User: The target is a DUF1064 domain-containing protein from Gammaproteobacteria, possibly a single domain of it.

Target sequence: MNKTEEAYAAHLTLQLAAGAIAWFRFESVKLKLAEKTHLTIDFFVMTAAGDLEAHEVKGFWEEDARVKVKVAAAMYPFRFLAVQRAPGGGWKTEVFS

Starting nanobody, numbered sequentially along the chain: DVQLVESGGGLVQPGGSLRLSCAASGFTFITNVLGWFRQAPGKEREFIGAIDLRGGDEFYAVSEKGRFTISRDNSKNTLYLQMNSLRPEDTAVYYCAAFLYDSKWGVNYQYWGQGTLVTVSS

Backbone model:
Amino acid sequence: MNKTEEAYAAHLTLQLAAGAIAWFRFESVKLKLAEKTHLTIDFFVMTAAGDLEAHEVKGFWEEDARVKVKVAAAMYPFRFLAVQRAPGGGWKTEVFS
Amino acid sequence: DVQLVESGGGLVQPGGSLRLSCAASGFTFITNVLGWFRQAPGKEREFIGAIDLRGGDEFYAVSEKGRFTISRDNSKNTLYLQMNSLRPEDTAVYYCAAFLYDSKWGVNYQYWGQGTLVTVSS
């Protein structure tokens, strides 16, 4: 877990404490996108409402990572979010689904 | 082993102020979030606010009231709850809780203090 991912884990833990999410897991789910092509989800999250979301930390993205997230969002029924550390603090989100 | 010790509770008159402390120890996990909760008699436990002790990010449930403020000592694992303009409705047991994430096992752990009673009455 790099420093940006550690910061996001802390952010999700604050949301867990507040009851906004029910749980999360780091790098515990790998999605098959094609033969020999996979995406390991950075953070797999369940909201308090019971919805499943894939949160992908954008700060170290290469262009091929963005393509994989777009493909995954078209193939799998849960919500895909890219998250990025905002200038001055906080987090920016981009929805792919 | 994680330990949480609340202090600073007691009897206070309406309109008064009180500062609660939570001393936390035994953290070996990547994420160290501390929060304040309260439970009035006959009611469910209510979230007040929490802070990430490493990064300083904060999250409040009742920030709209403007009466309660969470702060911390940057040199310690100590969380404070400053309560101003107290009302009889604030009478409750106040709990400190730790929310820890262990990425090695993919598990969240919750630890709770014993609570400190705050009574707001004339």

Model: Every structure and effect on binding described here comes from computation, with no experiment behind it.

User: What does D57H in the binder's CDR2 do?

Model: It is predicted to be highly damaging. D57 only grazes target L14 and R85, yet with histidine the binder cannot be placed reliably. Such faint contacts do not explain so large a loss.

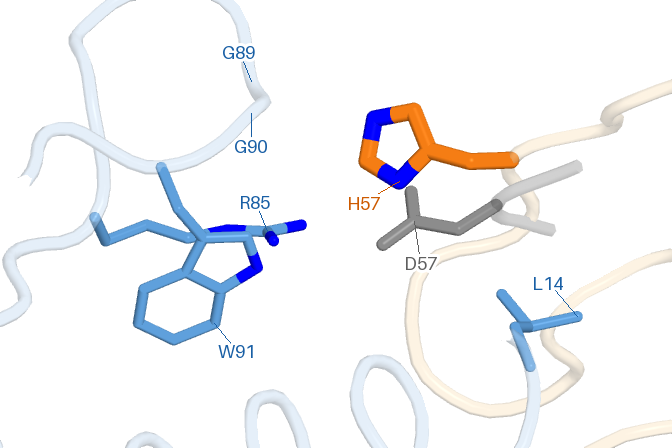
D57H overlaid on the earlier pose near target L14, R85 and W91, with the old side chain gray, the new one orange and target residues blue. Here and below, any dashes link polar atoms that lie close in one sampled model; the text follows the consensus of the predictions, so the two can differ.

User: How about T31Y in CDR1?

Model: This design is inferior to the start by the score. T31 rests against A10 and T13 on the target's helix, while the tyrosine variant has no dependable pose. A large ring may not fit there.

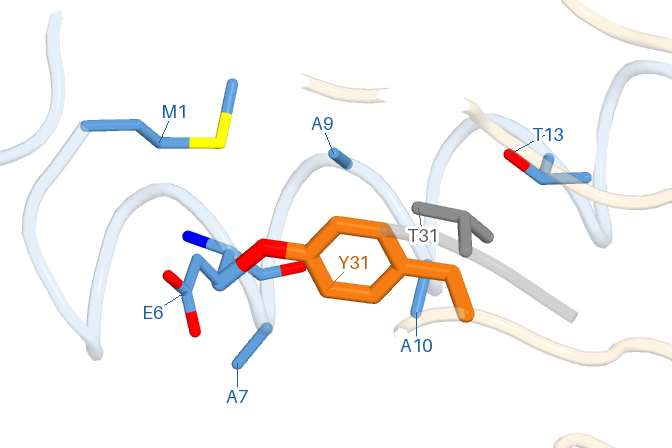
T31Y beside target E6, A9, A10 and T13.

User: And F59W in CDR2?

Model: It is predicted to be tolerated, with no real change, so the start remains the current lead. Tryptophan keeps phenylalanine's contact with target A18 and reaches Q15, while binder Y101 picks up target A9. The extra contacts bring no evident benefit.

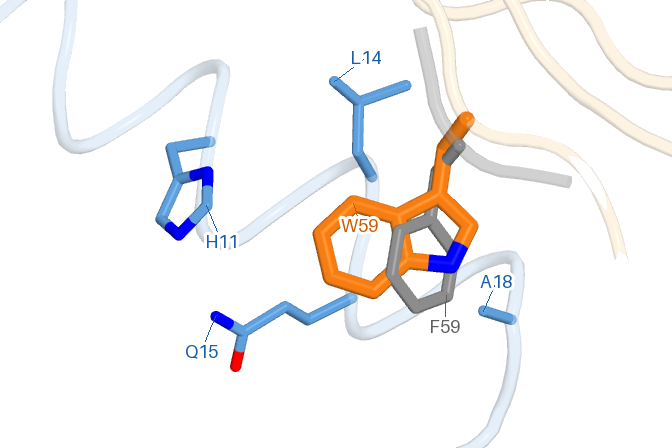
F59W with target H11, L14, Q15 and A18.

User: What happens with D57E?

Model: A predicted gain makes this the current lead. Where aspartate only brushed the target, glutamate hydrogen-bonds to its H11 and lies against its L14. The extra methylene probably gives the same charge the reach it needs. Binder I30 loses its contact with target E6.

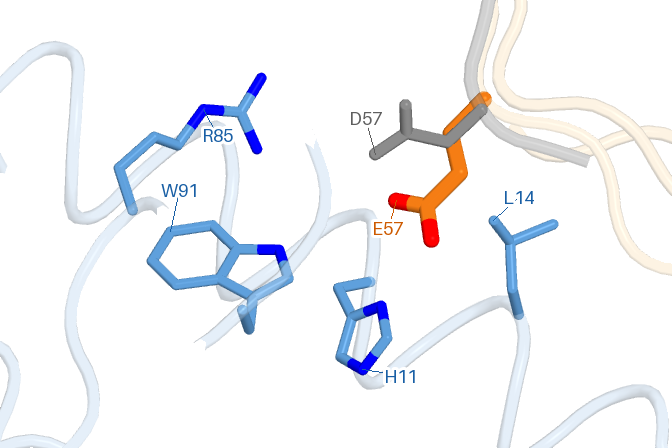
D57E among target H11, L14, R85 and W91.

User: What about D52S in CDR2 together with F99Y in CDR3?

Model: The pair brings a large predicted loss. In the current lead, D52 touches target A10 and F99 touches target A17, but the variant yields no trustworthy arrangement. This design cannot show which mutation is responsible.

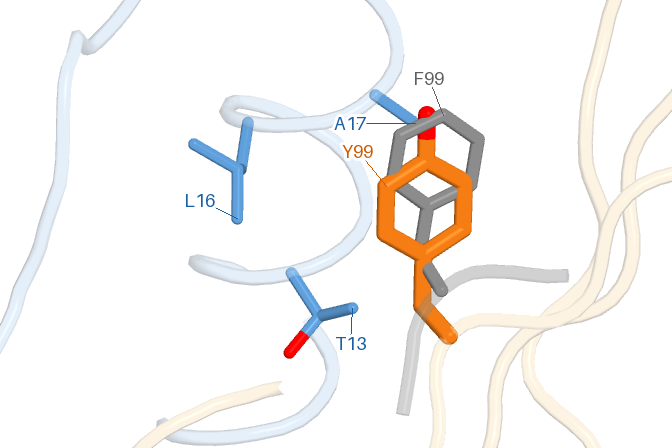
F99Y near target T13, L16 and A17.

User: How do G106N and V107T in CDR3 fare?

Model: Together they are predicted to be advantageous, and both join D57E in the current lead. G106 made a backbone hydrogen bond to target R25. N106 instead nestles against target R25 and F26, hydrogen-bonding to the F26 backbone and to S28. V107 skimmed R25, whereas T107 has no lasting contact, and binder D52 now meets target L14. The asparagine's bonds are a plausible cause, but neither mutation is tested alone.

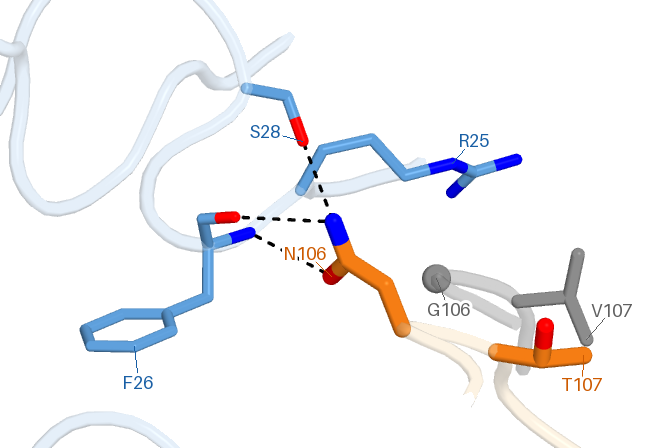
G106N and V107T with target R25, F26 and S28.

User: What does G55D in CDR2 do?

Model: By the score, it is far inferior. G55 makes no stable contact, and aspartate merely grazes target R85. Meanwhile binder E57 loses its hydrogen bond to target H11, and binder D52 leaves target L14. Glycine may permit a loop shape that aspartate disfavors.

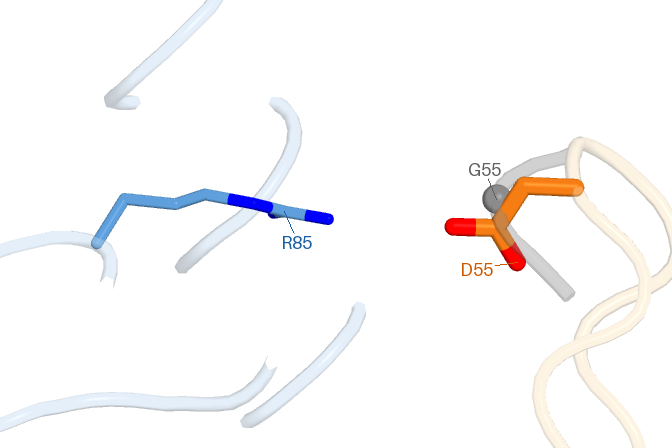
G55D next to target R85.

User: And Y101K in CDR3?

Model: The predicted loss is large. Y101 lies against target M1, A9 and F24, and with lysine no reliable pose emerges. A flexible, charged chain is probably a poor substitute for a ring on this nonpolar patch.

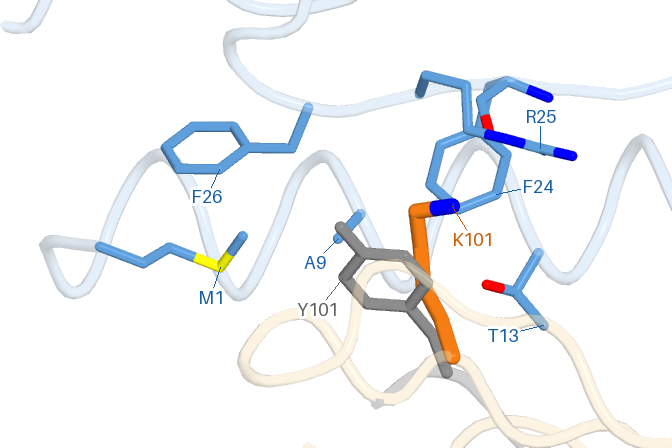
Y101K overlaid on the earlier pose, with target M1, A9, F24 and F26.

User: What comes of D52T with Q110R in CDR3?

Model: They are predicted to be damaging. T52 keeps aspartate's contact with target L14 and adds A10, while R110 skims target L16 where glutamine had no lasting partner. These contacts do not account for the loss, and neither mutation can be singled out.

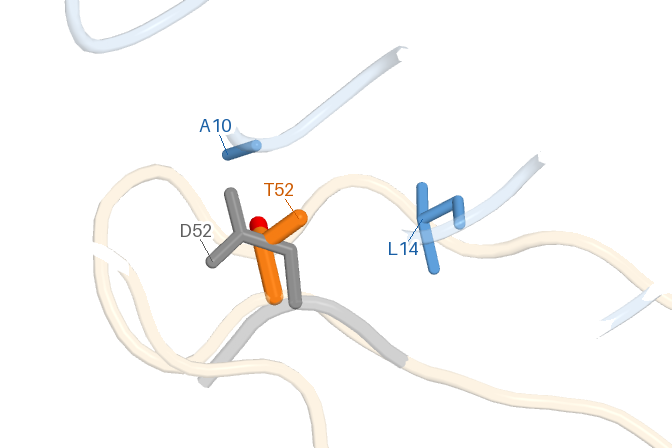
D52T beside target A10 and L14.

User: How does N108V in CDR3 compare?

Model: It is superior by the score and is carried into the current lead. Both asparagine and valine sit against target L16 and F24. Since those partners are hydrophobic, valine likely suits them better than an amide, which is costly to shield from water.

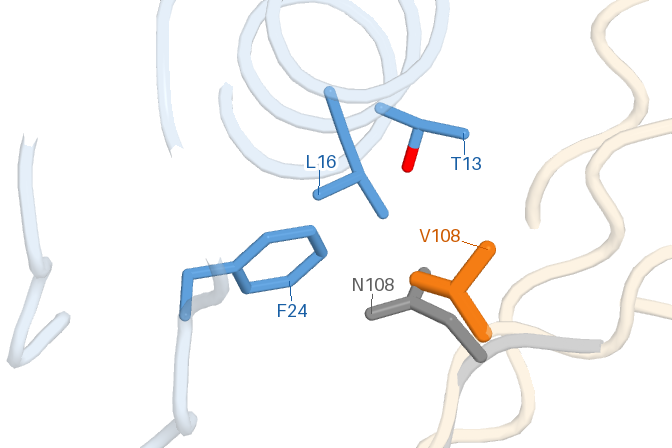
N108V with target T13, L16 and F24.

User: What about F99Y alone?

Model: The prediction is essentially neutral, and the current lead keeps F99. Either ring rests on target A17, so the hydroxyl seems to be accommodated without adding anything.

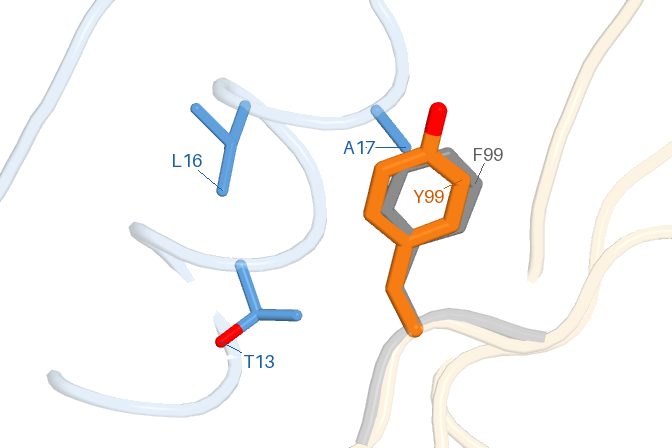
F99Y beside target T13, L16 and A17.

User: And D52S with F99Y on the current lead?

Model: That gives a predicted loss. Serine, like aspartate here, only brushes target A10 and L14, and Y99 stays on target A17. Binder R54 gains packing against target E6 and A10, but binder T31 loses target T13. Because F99Y alone is tolerated, the cost points to D52S, by itself or in combination.

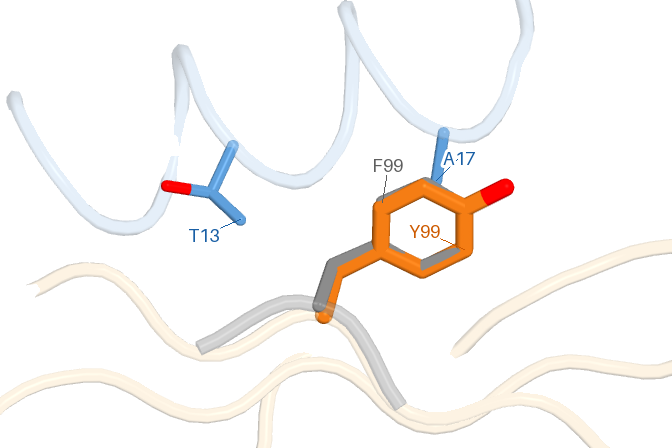
F99Y with target T13 and A17.

User: How does Y101K behave with V108 present?

Model: It is again predicted to be severely damaging. Tyrosine still covers target M1, A9 and F24, and the lysine variant again cannot be positioned with confidence. This supports the inference that the patch favors a ring.

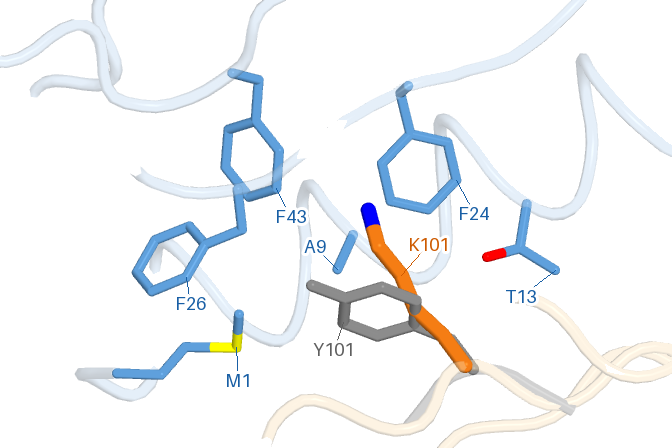
Y101K overlaid on the earlier pose near target M1, A9, F24 and F43.

User: What does E58I in CDR2 change?

Model: It leaves the score about level and is not adopted. Neither glutamate nor isoleucine keeps in contact with the target, which may be why so different a side chain is tolerated.

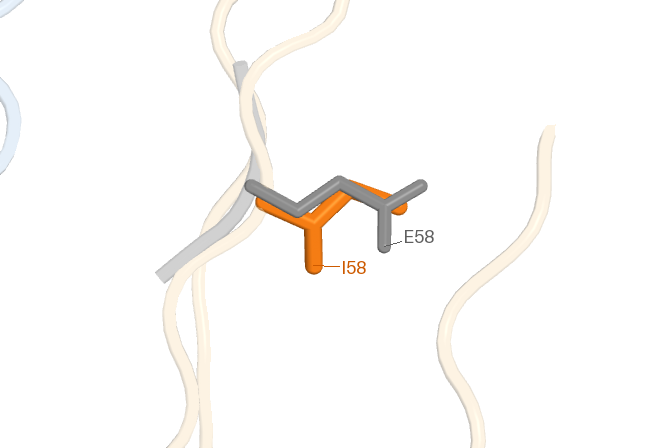
E58I, with no target residue close enough to draw.

User: What about G55D with F99Y?

Model: This design is far inferior by the score. Position 99 keeps its contact with target A17, and position 55 goes from no stable contact to a glancing one with target R85. G55D is the likely cause, since it was very damaging alone while F99Y was tolerated.

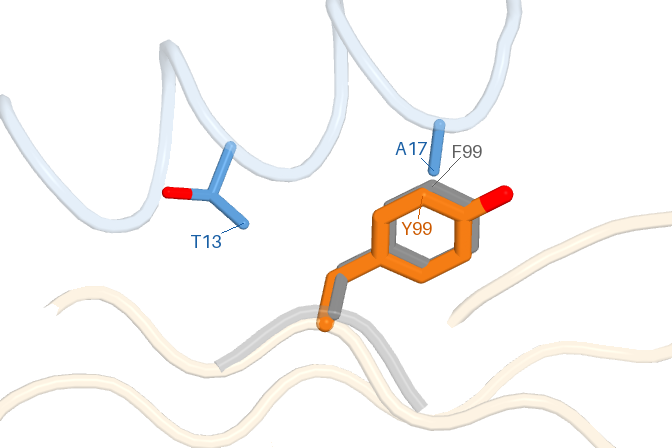
F99Y alongside target T13 and A17.

User: And F99R?

Model: A large predicted loss follows. Phenylalanine covers target A17, whereas the arginine variant has no convincing placement. Given that tyrosine is tolerated, this small nonpolar spot appears to accept an aromatic ring much more readily than a long, charged chain.

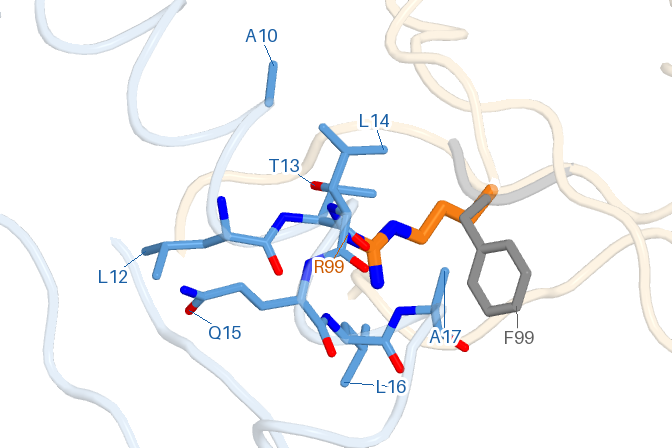
F99R overlaid on the earlier pose, with target T13, L14, L16 and A17.

User: Which design is best overall?

Model: The one carrying D57E, G106N, V107T and N108V. It is far superior to the start by the score, and its interface is predicted with confidence.

Final sequence: DVQLVESGGGLVQPGGSLRLSCAASGFTFITNVLGWFRQAPGKEREFIGAIDLRGGEEFYAVSEKGRFTISRDNSKNTLYLQMNSLRPEDTAVYYCAAFLYDSKWNTVYQYWGQGTLVTVSS

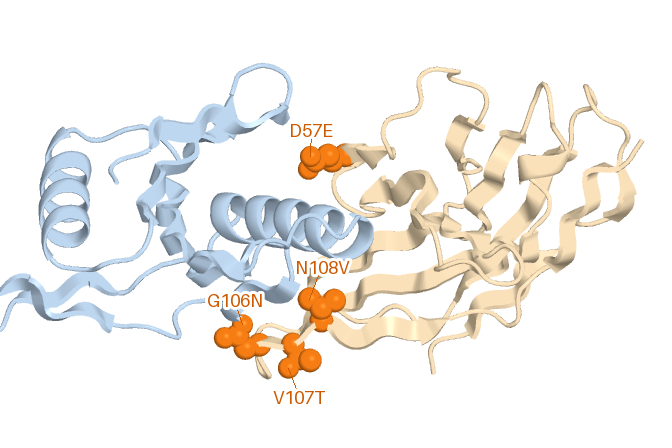
The whole final complex, with the target pale blue, the binder pale orange and the side chains that differ from the start as orange spheres.

User: What does this target want from a binder?

Model: The predictions favor largely nonpolar packing, supported by well-placed hydrogen bonds. Along the target's helix, binder I30, T31 and V33 cover E6, A10, T13 and L14, with compact threonine preferred to tyrosine at 31. The binder's aromatic F37, F47, F59 and F99 gather around target A17 and A18. Binder position 101 favors a ring against target M1, A9 and F24, and 108 a small hydrophobic side chain against target L16 and F24.

For polar contacts, the predictions favor glutamate at binder 57, long enough to reach target H11. They also favor N106, tested only with T107, bonding to target S28 and the F26 backbone.

They argue against replacing the binder's rings at 99 or 101 with positive charges, and against histidine at 57 or aspartate at 55. Keeping D52 also looks safer, although its replacements appear only alongside other mutations.